Fitting a minibinder to a MarR-type helix-turn-helix domain

How can a small helical protein cover a surface that mixes oily and charged side chains? This site, on an HTH MarR-type domain-containing protein from Verrucomicrobiae, sets aromatic rings among acids and bases, so a binder must match both shape and charge. All structures and outcomes here are computed predictions, not assay results.

Target: MADPDPTDESLAVELASRFYEVLLRYLPPSTTLGELAVLTEVAKGVYRQRPVTVREIAQSTGISRWSVSRSVLRFIESGWIMEKKDPRDSRKNLLVWTEQSFEGNRAWSRDWMRVWAEMDR

Starting 65-residue binder, our first working design: MDYLSKLSSDPKEREYLESQNDFLADFFTVSYQAEKSNGEFSPETIRRLLRYFLRLKRAFRELMS

Here is the predicted structure of the unmutated complex.
């Protein structure tokens, strides 16, 4: 059992800040912290194979449903997210990545690996 | 389009990407909440972020090994 190491806390914050910088290279410069929370909640659902809805993102983040919905619309319009009907409940719109997002993920993962390498120097 | 087919077939890569998204989603969420409240991260939040970070670090090392 390892106690939290102050070095680990510092590294976690630095890594997150560097990831944030990398993501902004691929997103509009006006992208907000709340919009990043929305985008990554969608990504979390996709990779866990349990895509989420606007309502679920609002519940998990504390961002208003209206703000989440506006963020989702912006990501749909810019080609990052699309909606799919839930086959078990046609009233639900599940949020998934587009092909652009999967291609982007390959690109920023390359940048991300460089960040890891720089931090291990 | 079947987006499930875009997920990696390599279990080490899947674990890394899952860990990465878990860490980032939590980090951006709590950062948004802290910004809204002018607050600092609670000790509980810090411990959770560190748990995600250590899982991510382990997953990275396994992927690169």
């Amino acid at each position: 059992m390892a106690d939290p190491d102050p070095t680990d806390e510092s590294l976690a914050v630095e890594l997150a800040s560097r990831f944030y910088e990398v993501l902004l290279r691929y997103l509009p410069p006006s992208t907000t912290l709340g919009e990043l929370a929305v985008l990554t909640e969608v990504a979390k659902g996709v990779y866990r194979q349990r895509p989420v809805t606007v309502r679920e993102i609002a519940q998990s983040t504390g961002i208003s449903r209206w703000s989440v919905s506006r963020s989702v619309l912006r990501f749909i319009e810019s080609g990052w997210i699309m909606e799919k009907k839930d086959p078990r409940d046609s009233r639900k719109n599940l949020l998934v990545w587009t092909e652009q997002s999967f291609e982007g993920n390959r690109a920023w993962s390359r940048d991300w690996m460089r960040v890891w390498a720089e931090m291990d120097r | 389009m079947d987006y499930l087919s875009k997920l990696s077939s390599d279990p080490k890569e899947r674990e890394y990407l899952e860990s990465q998204n878990d860490f980032l989603a939590d980090f951006f969420t709590v950062s948004y909440q802290a910004e809204k409240s002018n607050g600092e991260f609670s000790p509980e939040t810090i411990r959770r972020l560190l748990r995600y970070f250590l899982r991510l670090k382990r997953a990275f090392r396994e992927l690169m090994s």

In each round, the replaced residues belong to the binder and the residues they touch belong to the target.

1. What comes of glutamate in place of Asp22, which forms a salt bridge with target Arg48, and leucine in place of Ala25, which rests on Thr40? Prediction: Computed binding goes down sharply. The model cannot place the binder reliably, so crowding near Thr40 is only a guess.

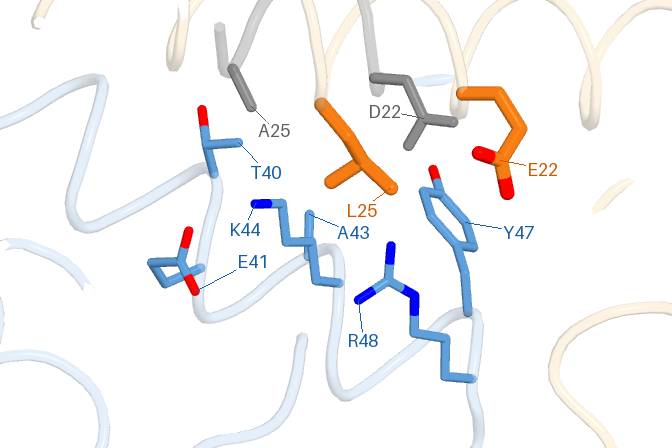
Leucine for Ala25 and glutamate for Asp22 near target Thr40 and Arg48, with old side chains gray, new ones orange and target residues blue. The close-ups each come from a single predicted structure, whose polar contacts are dashed; the description keeps to bonds found in a majority of the models.

2. How about glutamine in place of Leu24, methionine in place of Phe27, alanine in place of Ser31 and phenylalanine in place of Ile46? The originals touch target Phe19, Ala16, Leu33 and Glu9, respectively. Prediction: The modelled interface is about as good as before. Every partner is retained and Gln24 adds Trp112, suggesting some tolerance here. The working design stays.

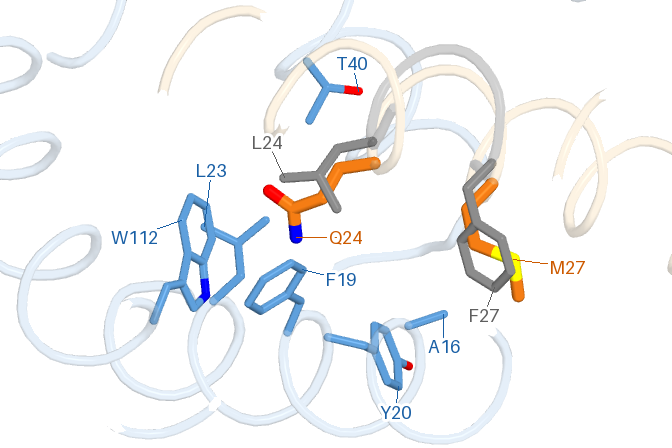
Glutamine for Leu24 and methionine for Phe27, with target Ala16, Phe19 and Trp112.

3. What follows from arginine in place of Glu18, beside target Tyr47, and glutamine in place of Leu56, against Trp116? Prediction: The modelled interaction gets weaker. Both contacts persist, but Arg18 brings positive charge near target Arg48, and Gln56 sets a polar group against an aromatic ring. Either could be costly.

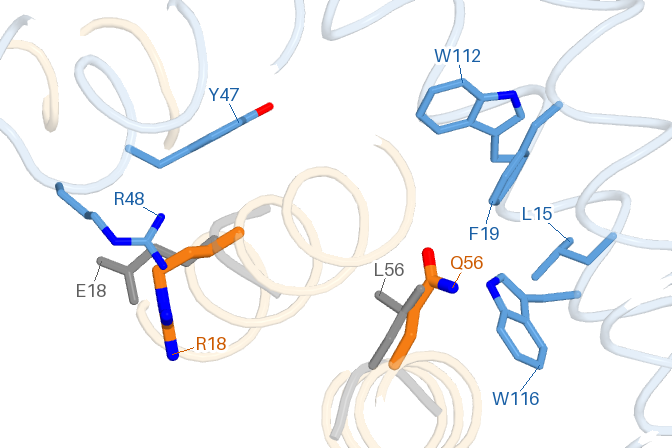
Glutamine for Leu56 and arginine for Glu18, with target Tyr47, Arg48 and Trp116.

4. Does it matter if we put glutamate in place of Leu24, on target Phe19, and tyrosine in place of Phe60, on Met113 and Trp116? Prediction: Computed binding holds roughly steady. Both new side chains keep the old partners, and neither is carried forward.

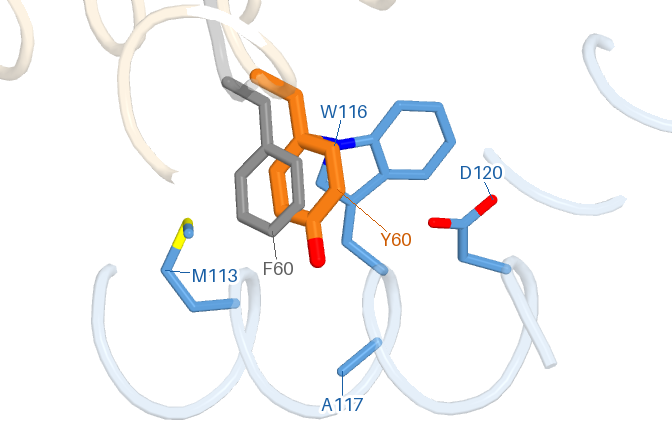
Tyrosine for Phe60, with target Met113 and Trp116.

5. What about glutamine in place of Glu18, next to target Tyr47, and arginine in place of Gln33, which hydrogen-bonds to the backbone of Thr61? Prediction: The modelled interface improves, and both replacements enter the working design. Gln18 stays on Tyr47, while Arg33 bonds to the backbones of both Ser60 and Thr61. Arginine's reach and hydrogen-bond donors plausibly suit this helix end, though the round cannot separate the two replacements.

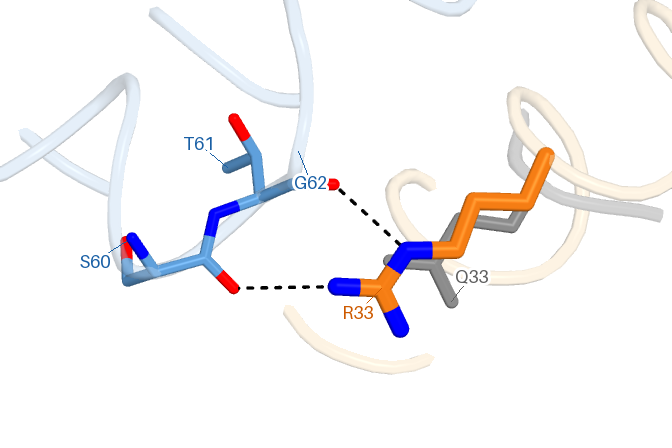
Arginine for Gln33, with target Ser60, Thr61 and Gly62.

6. What happens with phenylalanine in place of Leu17, on target Tyr47, and methionine in place of Leu50, on Pro4, Asp8 and Glu9? Prediction: The binder is about as likely to bind, by the model. Phe17 adds Ser109 and Met50 adds Ala12, without evident benefit, so the working design stands.

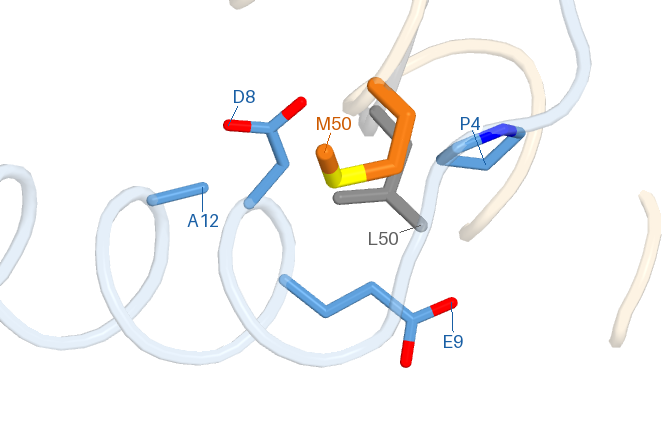
Methionine for Leu50, with target Pro4, Asp8, Glu9 and Ala12.

7. How does the binder fare with phenylalanine in place of Lys6 and tyrosine in place of Leu17, Leu50 and Phe60? Lys6 pairs with target Glu99, touches Phe102 and makes a backbone hydrogen bond with Arg106; the others contact Tyr47, the Pro4 patch and the Met113/Trp116 patch, respectively. Prediction: Computed binding goes up, and all four join the working design. Phe6 gives up those polar bonds and lies against Glu99 and Phe102, Tyr17 adds Asn105, and Tyr50 and Tyr60 keep their predecessors' partners. Broader aromatic packing may explain the shared gain.

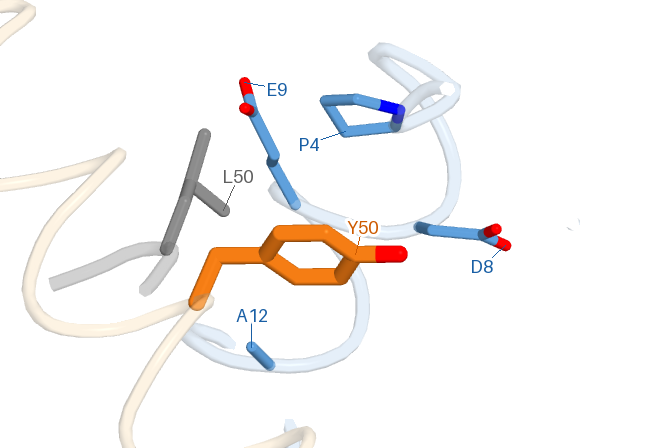
Tyrosine for Leu50, with target Pro4, Asp8 and Glu9.

8. What is the effect of asparagine in place of Asp10, which has no lasting target contact, and phenylalanine in place of Leu56, on Trp112 and Trp116? Prediction: The modelled interface deteriorates. Asn10 also stays clear of the target, while Phe56 exchanges Trp112 for Leu15 and Phe19. These contacts do not reveal the cause.

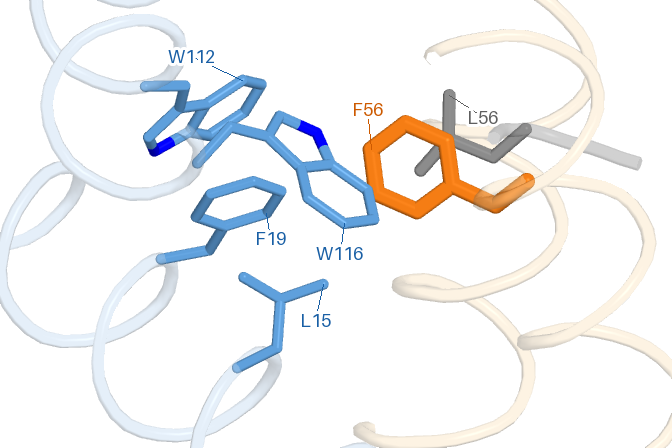
Phenylalanine for Leu56, with target Leu15, Phe19, Trp112 and Trp116.

9. Where do we land with valine in place of Phe6, on target Glu99 and Phe102, and glutamine in place of Arg14, which only grazes Tyr47? Prediction: The design is less likely to bind, by the model. Val6 reaches only Phe102, Gln14 has no stable partner, and nearby binder Tyr3 and Leu7 lose contacts. A smaller side chain may support this corner less well.

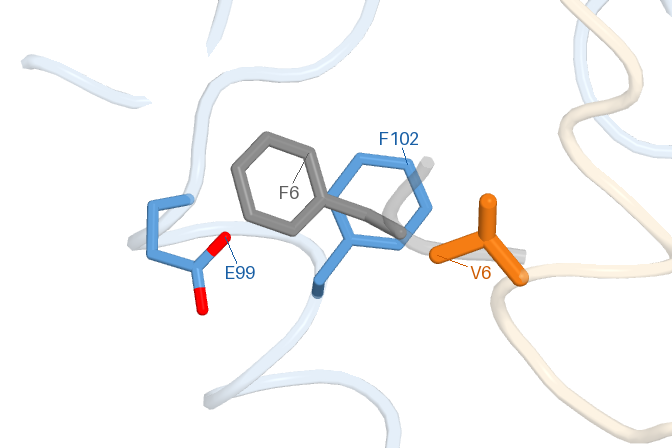
Valine for Phe6, with target Glu99 and Phe102.

10. What results from phenylalanine in place of Leu7, among target Tyr47, Gln49 and Phe102, and histidine in place of Tyr17, on Tyr47 and Asn105? Prediction: Computed binding goes down. Phe7 trades Gln49 for Val46, and His17 hydrogen-bonds to Asn105, but binder Gln20 loses its bond to Ser109 and Gln18 leaves Tyr47. The new bond apparently cannot offset the rearrangement.

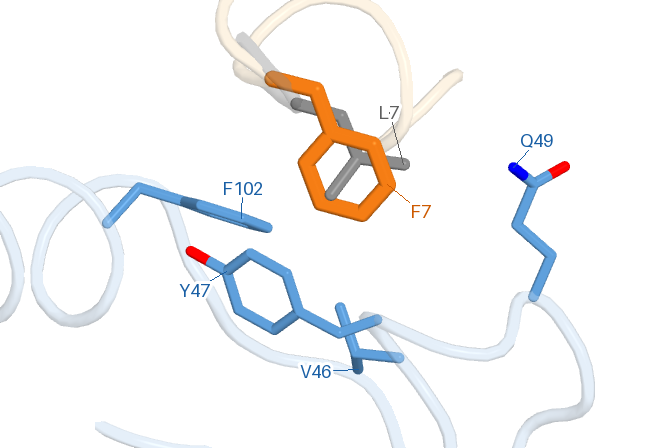
Phenylalanine for Leu7, with target Val46, Tyr47, Gln49 and Phe102.

11. What do we get from alanine in place of Asn21, on target Ala43, and phenylalanine in place of Leu56, on Trp112 and Trp116? Prediction: The modelled interaction is essentially unchanged, and neither is kept. Ala21 touches Ala43 and Lys44, while Phe56 retains both tryptophans and adds Leu15. The effect of Phe56 therefore seems to depend on its accompanying replacement.

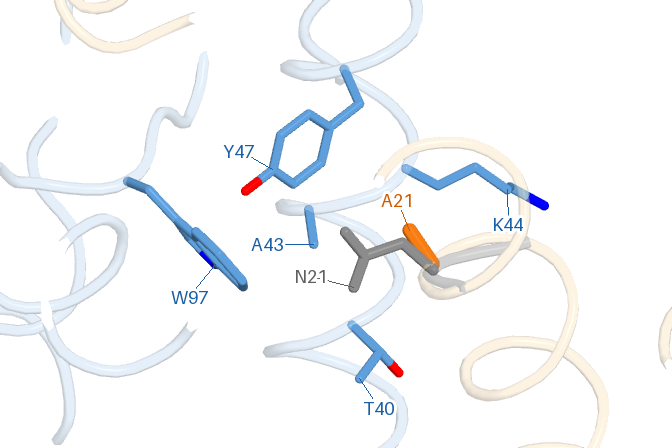
Alanine for Asn21, with target Ala43 and Lys44.

12. What about phenylalanine in place of Tyr3, leucine in place of both Arg14 and Phe41, and valine in place of Ala25? Tyr3 contacts target Val46, Pro51, Val96 and Phe102, Arg14 brushes Tyr47, Phe41 covers Val13, and Ala25 meets Thr40. Prediction: The modelled interface deteriorates badly. Phe3 loses Pro51 and Val96, Leu41 leaves Val13, Leu14 still skims Tyr47, and Val25 extends to Glu41. Lost packing and crowding could both contribute.

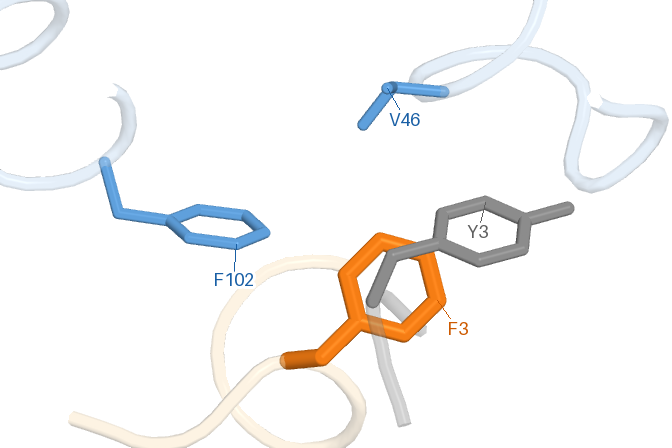
Phenylalanine for Tyr3, with target Val46 and Phe102 and the old binder laid onto the new pose.

13. How does the model treat valine in place of Ala25, tyrosine in place of Phe27, methionine in place of Phe41 and phenylalanine in place of Arg47? The originals touch target Thr40, Ala16 with Ser17, Val13 and, faintly, Glu9, respectively. Prediction: The design is far less likely to bind, by the model. Val25 again reaches Glu41, Tyr27 loses Ser17, Met41 loses Val13, and Phe47 merely brushes Ala2. The recurring changes at binder positions 25 and 41 are suspects, though neither is tested alone.

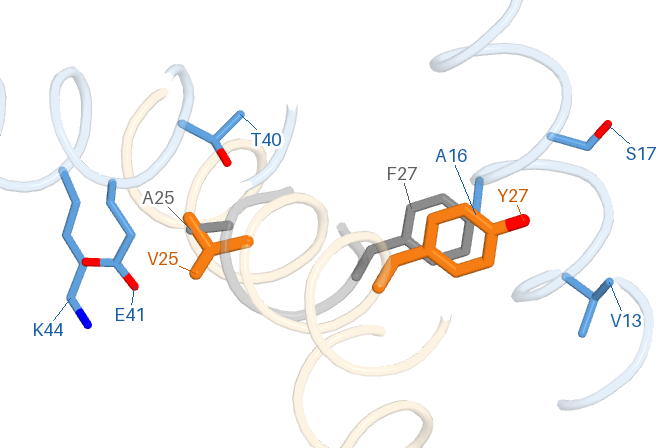
Valine for Ala25 and tyrosine for Phe27, with target Ala16, Ser17, Thr40 and Glu41.

14. What if we put lysine in place of Phe6, on target Glu99 and Phe102, and phenylalanine in place of Tyr60, on Met113 and Trp116? Prediction: The modelled interaction gets weaker. Lys6 restores the salt bridge to Glu99, and Phe60 keeps the same partners. Since swapping the ring at position 60 made little apparent difference in round 4, losing Phe6 is the likelier cause.

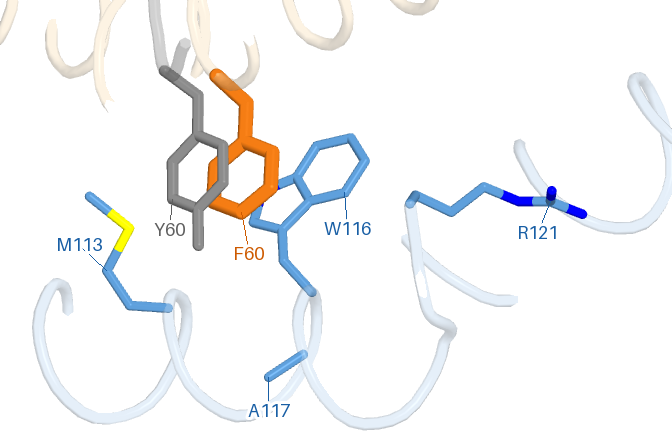
Phenylalanine for Tyr60, with target Met113 and Trp116.

15. What comes of glutamate in place of Leu4, against target Gln49, and alanine in place of Asn21, against Ala43? Prediction: Computed binding stays about level, leaving the working design as it is. Glu4 hardly reaches Gln49, and Ala21 again adds Lys44. Neither original side chain appears essential.

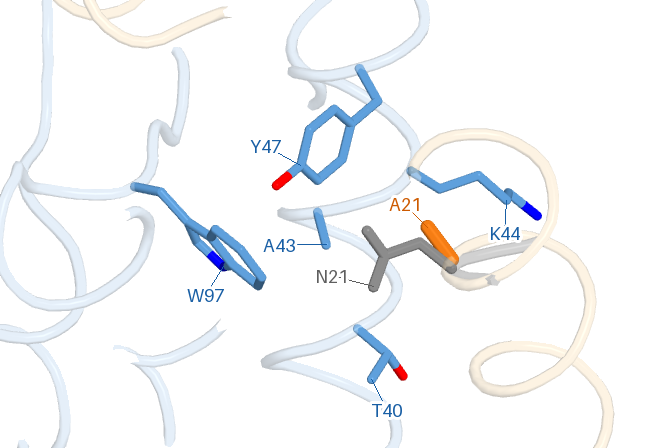
Alanine for Asn21, with target Thr40, Ala43 and Lys44.

16. What happens with tryptophan in place of Phe27 and Phe41, isoleucine in place of Tyr32 and phenylalanine in place of Tyr60? Phe27 contacts target Ala16 and Ser17, Phe41 meets Val13, Tyr32 covers Gly34 and Ile63, and Tyr60 lies on Met113 and Trp116. Prediction: Computed binding goes down steeply. Trp27 loses Ser17, Trp41 loses Val13, and Ile32 swaps Gly34 for Leu33, while Phe60 holds its contacts. Binder Arg33 also loses its bond to Thr61. The new shapes may fit poorly, but the blame cannot be divided.

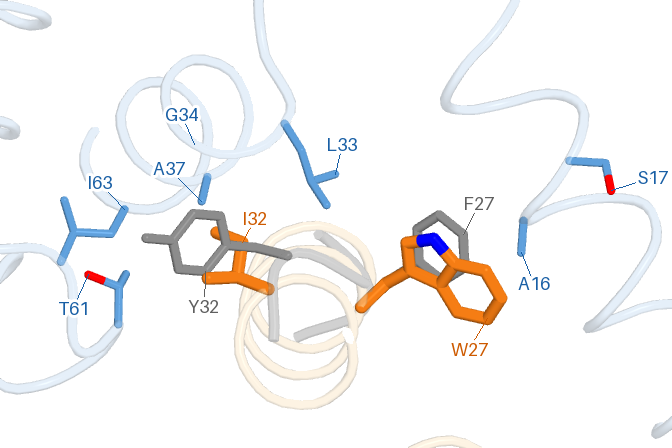
Isoleucine for Tyr32 and tryptophan for Phe27, with target Ala16, Ser17, Leu33, Gly34 and Ile63.

The best design overall comes from round 7 and carries Phe6, Tyr17, Gln18, Arg33, Tyr50 and Tyr60. It has a confidently modelled interface and is predicted to bind far better than the start.

Final binder: MDYLSFLSSDPKEREYYQSQNDFLADFFTVSYRAEKSNGEFSPETIRRLYRYFLRLKRAYRELMS

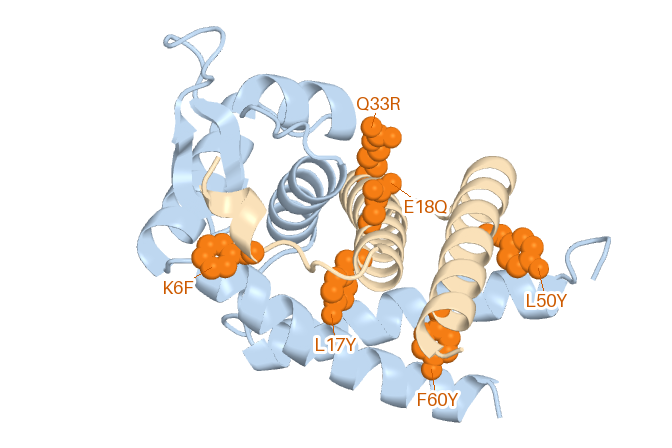
The whole final complex, with the target pale blue, the binder pale orange and side chains that differ from the start as orange spheres.

What does this target want? The predictions favor aromatic and hydrophobic packing along the site: binder Tyr3, Phe6 and Leu7 around target Phe102, Tyr17 on Tyr47, and Phe53, Leu56 and Tyr60 around Trp116. Binder Phe28, never varied, covers a central patch that includes target Tyr20, Leu23 and Leu36. Among polar contacts, the favored design pairs binder Asp22 with target Arg48, Gln20 with Ser109, and Arg33 with the backbone of Ser60 and Thr61.

The predictions also favor keeping binder Ala25 small and Phe41 on target Val13, since every round altering either fares far worse, although always alongside other replacements. Binder positions 4, 21 and 24 look more forgiving. With the same caution, the model argues against larger rings at position 27, positive charge at 18 beside target Arg48, and trading the ring at 6 for a salt bridge.